Biochemist: The target is an ABM domain-containing protein from Sphaeroforma arctica JP610: MSSKQLITILPYYKVKNNGADDMRKVMNDGVEIVHANEPGCLFFSFIVNGNEVFVREGYASADAVKKHMVNCGALAVKFLESADLVKCEMHGPKKELDQLGETLQVFNPAYWYEEGLVHLQ

The starting nanobody, numbered sequentially, is: QVQLVESGGGSVQAGGSLRLSCAASGRTDSIELMAWFRQAPGKERENVAVITVEDDHTYYAESVKGRFTISRDNAKNTVYLQMNSLKPEDTAVYYCAAIGDDPDDSDDGVLIDYWGQGTQVTVSS

Modelled complex:
Amino acid sequence: MSSKQLITILPYYKVKNNGADDMRKVMNDGVEIVHANEPGCLFFSFIVNGNEVFVREGYASADAVKKHMVNCGALAVKFLESADLVKCEMHGPKKELDQLGETLQVFNPAYWYEEGLVHLQ
Amino acid sequence: QVQLVESGGGSVQAGGSLRLSCAASGRTDSIELMAWFRQAPGKERENVAVITVEDDHTYYAESVKGRFTISRDNAKNTVYLQMNSLKPEDTAVYYCAAIGDDPDDSDDGVLIDYWGQGTQVTVSS
């Protein structure tokens, strides 16, 4: 039986002047899509501090990440009209992150690989 | 599947313009995003511009913002990169990419990506 695993994606944004209402609409659209279509998404929330925002996203597998990118990639590009992407981090087991291919390079992610044993409930 | 063919590369003096084209063929109805990447000698491939297929939202790398414009012609399944005010540091092989859902697996929504073979852009001082 496979151990539980977690991939996290953390895109960090700075909201542009006059972008807050548009950002909020895109956020709500994204949560709605994930809720309806992505049982492999374990959590997905906007975390806000003033005009700095990141999305706290967790996925059960590389396949769940790929499904999320199909469902929400265009919405993520639309969000960049309201906010500047400061950085994007991806965390998880190397085995899973290696399956993601070059497609995620559109977001210029930094990969952080899990080392050793993990505790996941 | 999807094939991508780039064209429009070439040599130009600094300050000049070029327009790249990328024609998509095959099962293109599942494509969500199209993008341009570039790779300069000795450097990693980097994103230059992205466009959403459904409603043409765009994103640009900071280094090209204001100088490059990505656009689409849906009737021709073609994406363009208009490159103005070219600089020697824009010299690179430019690649077209298409990203979307696997058209043969409607149940899973599995990400699939396609890449062209690249077209050389050379900007001389």

Structural biologist: Every structure and binding outcome here is a prediction, with nothing measured.

Biochemist: What does Leu111Asp do in the binder's CDR3?

Structural biologist: It scores far above the starting design and becomes the template. Leu111 lies against the target's Lys66, Met69, Val70 and Thr103, whereas aspartate only grazes Lys66. Nearby, the binder's Ile99 gains contact with Met69, Ile112 meets Lys66, and the Val110 backbone hydrogen-bonds to that lysine. Replacing leucine with a small polar residue may let the loop settle differently.

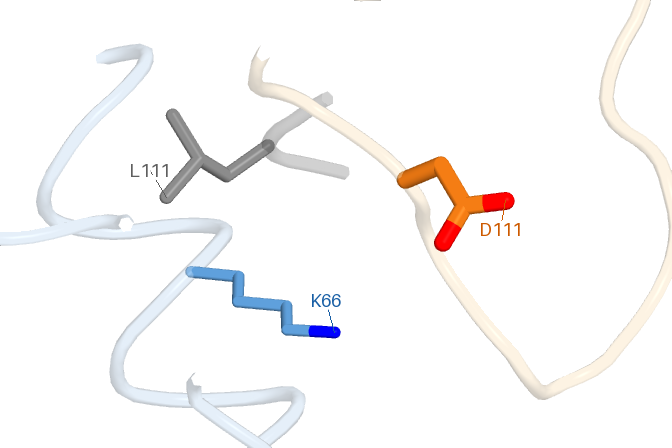
Leu111Asp beside target Lys66, with the old binder laid onto the new pose, the old side chain gray, the new one orange and target residues blue. Throughout, dashed lines are the polar contacts of just the one model drawn; the discussion ignores those that don't recur across predictions.

Biochemist: And Thr52Leu, in CDR2?

Structural biologist: That mutant scores far below the template. Thr52 rests on the target's helical Ala74 and Val77, but with leucine the binder has no reliable placement. The space probably suits a compact side chain.

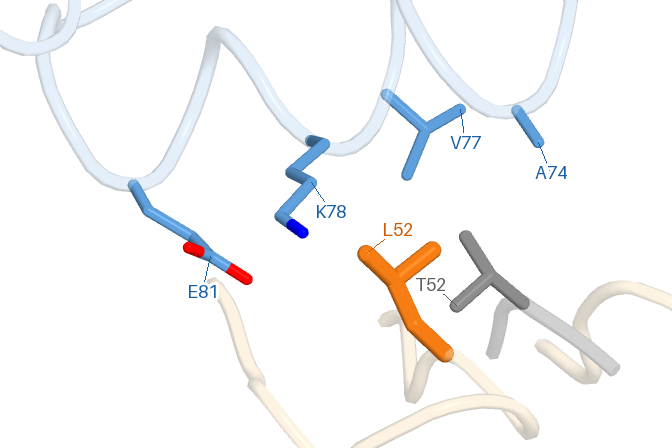
Thr52Leu with target Ala74, Val77, Lys78 and Glu81.

Biochemist: How does His57Gln fare in the same loop?

Structural biologist: Far below the template. His57 lies against the target's Lys78 and Glu81 and hydrogen-bonds to the glutamate. Glutamine can also donate hydrogen bonds, yet no dependable complex emerges, suggesting that the ring's shape matters too.

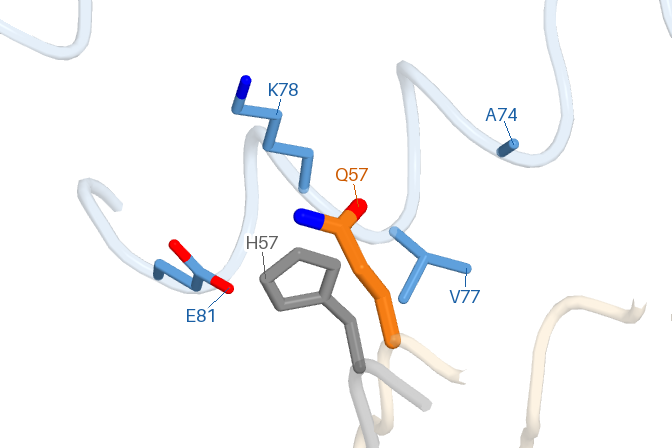
His57Gln with target Ala74, Val77, Lys78 and Glu81.

Biochemist: What about Ile99Val in CDR3?

Structural biologist: The template scores far above it. Ile99 touches the target's Met69, and with valine the binding mode becomes uncertain. A side chain shorter by one carbon may not reach far enough.

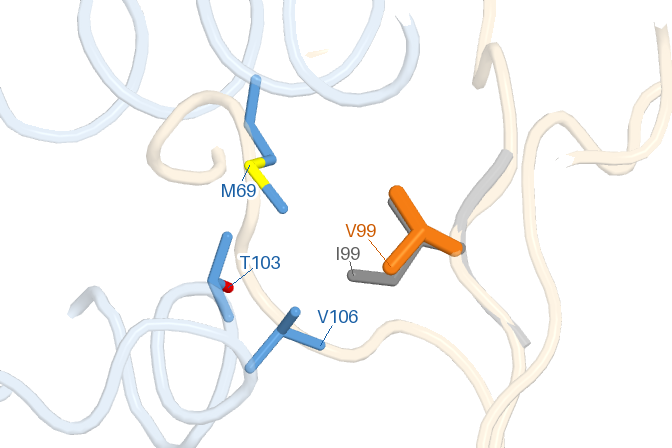
Ile99Val, laid onto the earlier design's pose, with target Met69, Thr103 and Val106.

Biochemist: Suppose CDR2 takes Asp55Tyr/His57Leu.

Structural biologist: The pair scores far below the template. Asp55 only brushes the target's Lys78, while His57 supplies the hydrogen bond to Glu81, which leucine cannot make. The mutant cannot be placed with confidence. That fits a need for histidine, though the tyrosine could also contribute.

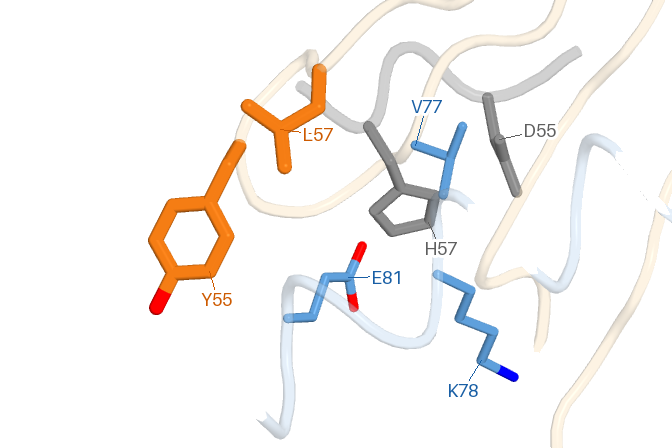
Asp55Tyr/His57Leu with target Val77, Lys78 and Glu81.

Biochemist: Where does Val110Thr, in CDR3, come out?

Structural biologist: About level with the template, which stays. Either residue hydrogen-bonds to the target's Lys66 through its backbone, so the side chain may matter little. The binder's Gly109 gains a backbone hydrogen bond to Asp63, while its Asp113 comes near the like-charged Glu102, and these might offset each other.

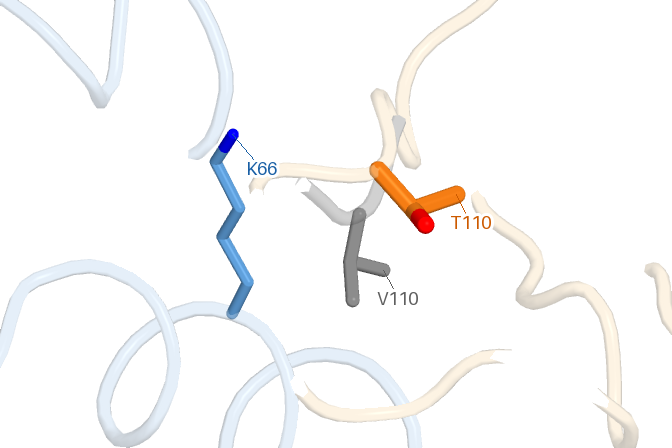
Val110Thr beside target Lys66.

Biochemist: What happens in CDR1 with Leu33Val?

Structural biologist: It scores far below the template. Leu33 covers Gly73, Ala74 and Val77, a nonpolar stretch of target helix, and the valine mutant finds no convincing position. Glycine and alanine offer little bulk, so the binder presumably needs leucine's length to meet them.

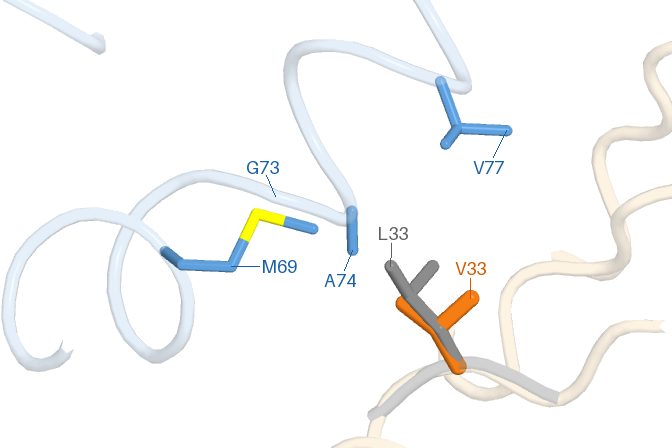
Leu33Val, laid onto the earlier design's pose, with target Met69, Gly73, Ala74 and Val77.

Biochemist: And Asp55Glu/Gly100Thr, spanning CDR2 and CDR3?

Structural biologist: Together they land far below the template. Before and after, position 55 only skims the target's Lys78 and position 100 only skims Val70, so the contacts don't explain the drop. Losing glycine could restrict the loop, but neither change is tested alone.

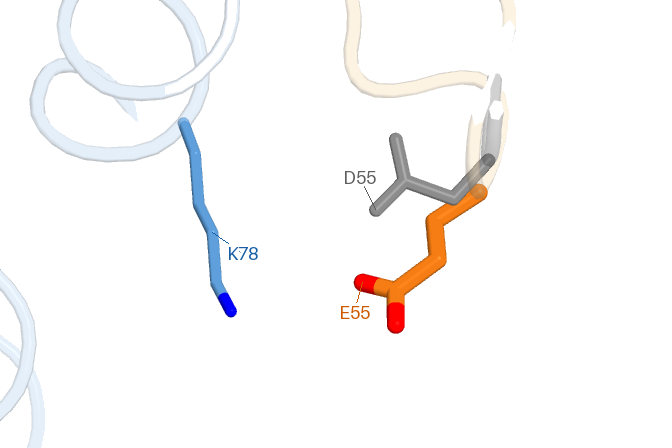
Asp55Glu beside target Lys78.

Biochemist: Does Tyr59Phe in CDR2 make a difference?

Structural biologist: It scores about the same, and the template is unchanged. Both rings sit against the target's Leu80, so the hydroxyl appears dispensable at this hydrophobic contact.

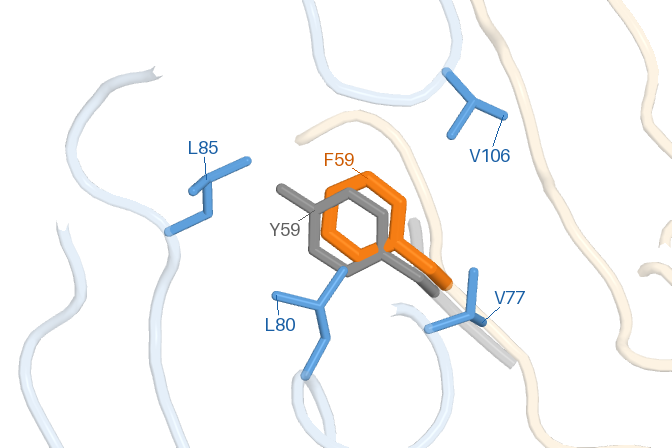
Tyr59Phe with target Val77, Leu80, Leu85 and Val106.

Biochemist: What comes of Gly109Ala in CDR3?

Structural biologist: This mutant roughly ties with the template and is not kept. Glycine and alanine alike make only glancing contact with the target's Asp63, so there seems to be room for a methyl group but little for it to do.

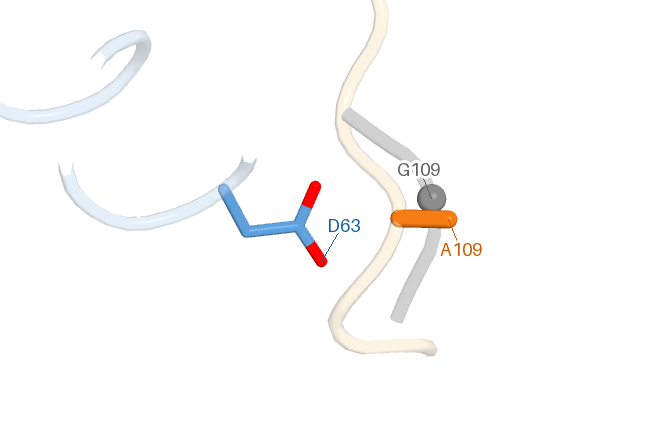
Gly109Ala beside target Asp63.

Biochemist: How about Leu33Pro in CDR1?

Structural biologist: Proline scores far below the template. Leucine's fit against the target's Gly73, Ala74 and Val77 gives way to an uncertain binding mode. Like valine, proline probably lacks the reach, and it may also distort the backbone.

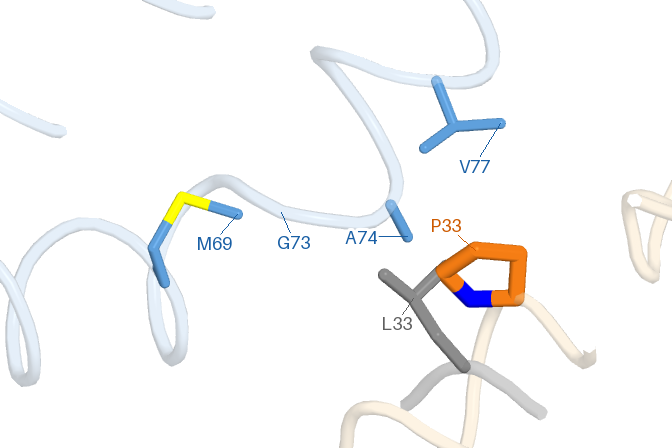
Leu33Pro with target Met69, Gly73, Ala74 and Val77.

Biochemist: And Ile99Trp in CDR3?

Structural biologist: It scores above the template and takes its place. Tryptophan keeps isoleucine's contact with the target's Met69, extends to Val106 and hydrogen-bonds to the Thr103 backbone. The binder's Asn47 also gains a hydrogen bond to the Val106 backbone, and its Asp113 now rests against Glu102. Taken with the valine result, this suggests a site that rewards a large side chain, with the indole NH satisfying a backbone carbonyl.

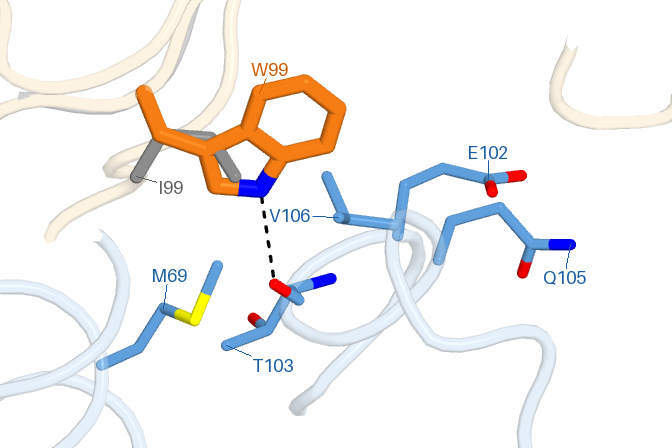
Ile99Trp with target Met69, Glu102, Thr103, Gln105 and Val106.

Biochemist: What does Val50Ile/Asp111Asn do, across CDR2 and CDR3?

Structural biologist: It scores on a par with the template, so neither change is carried forward. Isoleucine meets the target's Val77 and Val106 just as valine does. In this template Asp111 forms a salt bridge with Lys66, whereas asparagine makes no lasting contact. The bridge therefore looks optional, unless isoleucine compensates for its loss.

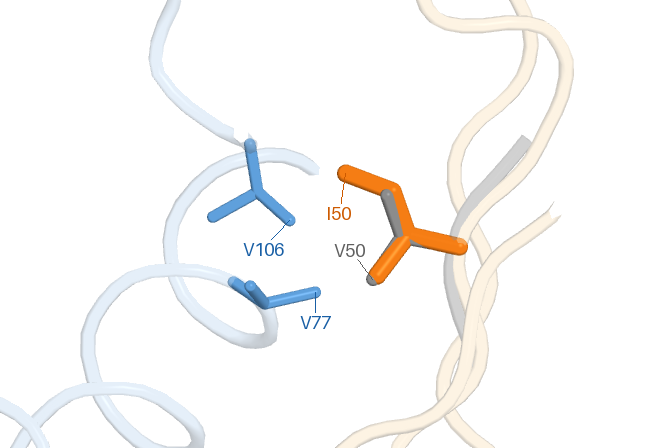
Val50Ile with target Val77 and Val106.

Biochemist: What is the outcome for Asp113Val in CDR3?

Structural biologist: It falls below the template. Both side chains lie against the target's Glu102, so removing a negative charge might seem helpful. However, the binder's Asn47 loses its hydrogen bond to the Val106 backbone. Valine may shift the binder a little, or sit poorly beside a charged group.

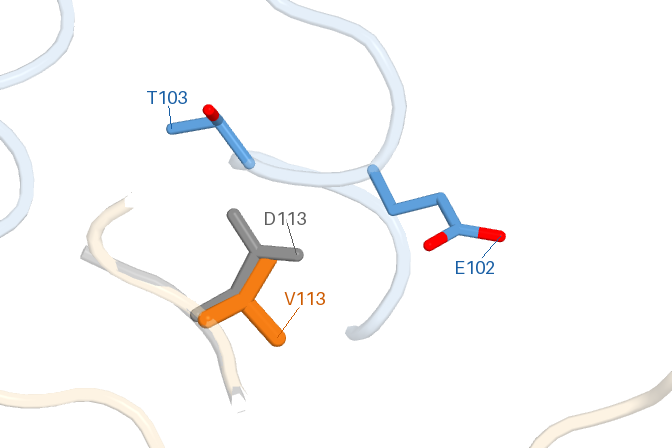
Asp113Val with target Glu102 and Thr103.

Biochemist: And Glu32Phe/Asp107Gly, in CDR1 and CDR3?

Structural biologist: This pair scores above the template and replaces it. Glu32 hardly reaches the target's Val70 and Ala74, while phenylalanine settles against Met69 and Val70, nonpolar partners well suited to a ring. The binder's Leu33 loses touch with Gly73. Position 107 has no persistent target contact either way. The new packing is a plausible cause, but its effect cannot be separated from the glycine's.

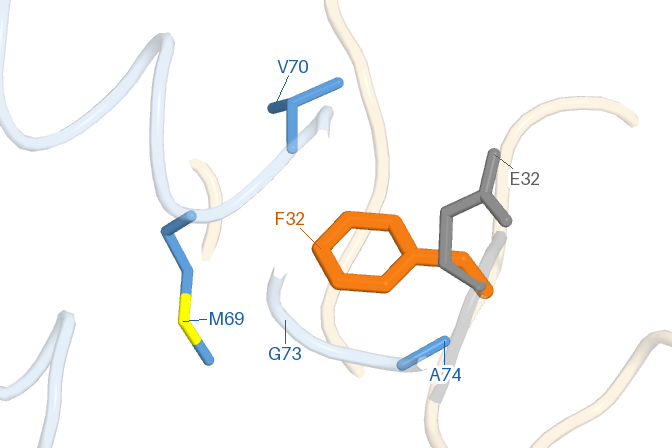
Glu32Phe with target Met69, Val70, Gly73 and Ala74.

Biochemist: Which design comes out best overall?

Structural biologist: The one carrying Glu32Phe/Ile99Trp/Asp107Gly/Leu111Asp. It scores far above the start and has a confidently predicted interface. Its sequence is: QVQLVESGGGSVQAGGSLRLSCAASGRTDSIFLMAWFRQAPGKERENVAVITVEDDHTYYAESVKGRFTISRDNAKNTVYLQMNSLKPEDTAVYYCAAWGDDPDDSGDGVDIDYWGQGTQVTVSS

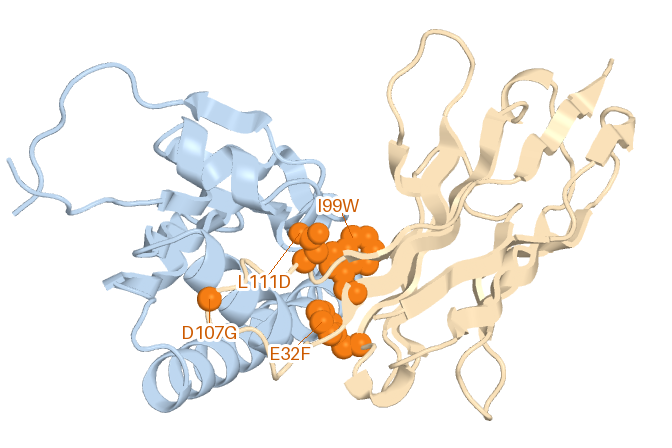
The whole final complex, with the target pale blue, the binder pale orange and side chains that differ from the start as orange spheres.

Biochemist: So what does this target want from a binder?

Structural biologist: The predictions favor hydrophobic cover for its helical Met69, Val70, Ala74, Val77 and Leu80, and for Val106 in a loop. On the binder, that means leucine at 33, a compact threonine at 52, valine or isoleucine at 50, an aromatic ring at 59 and tryptophan at 99, which also hydrogen-bonds to the target's backbone. Ile112 adds packing, and phenylalanine at 32 is favored at least alongside Gly107.

Among the polar contacts, the predictions favor the binder's His57 against the target's Glu81, and a small polar residue at 111, near where the backbone at 110 holds Lys66. The framework contributes too, with Arg45 and Trp115 meeting Glu102 and Asn47 bonding to the Val106 backbone, though none of these is varied. Positions 109 and 110 tolerate the conservative changes tried.

The modelled results argue against shortening the side chains at 33 or 99, replacing His57, putting leucine at 52 or 111, putting valine at 113, and combining Asp55Glu with Gly100Thr.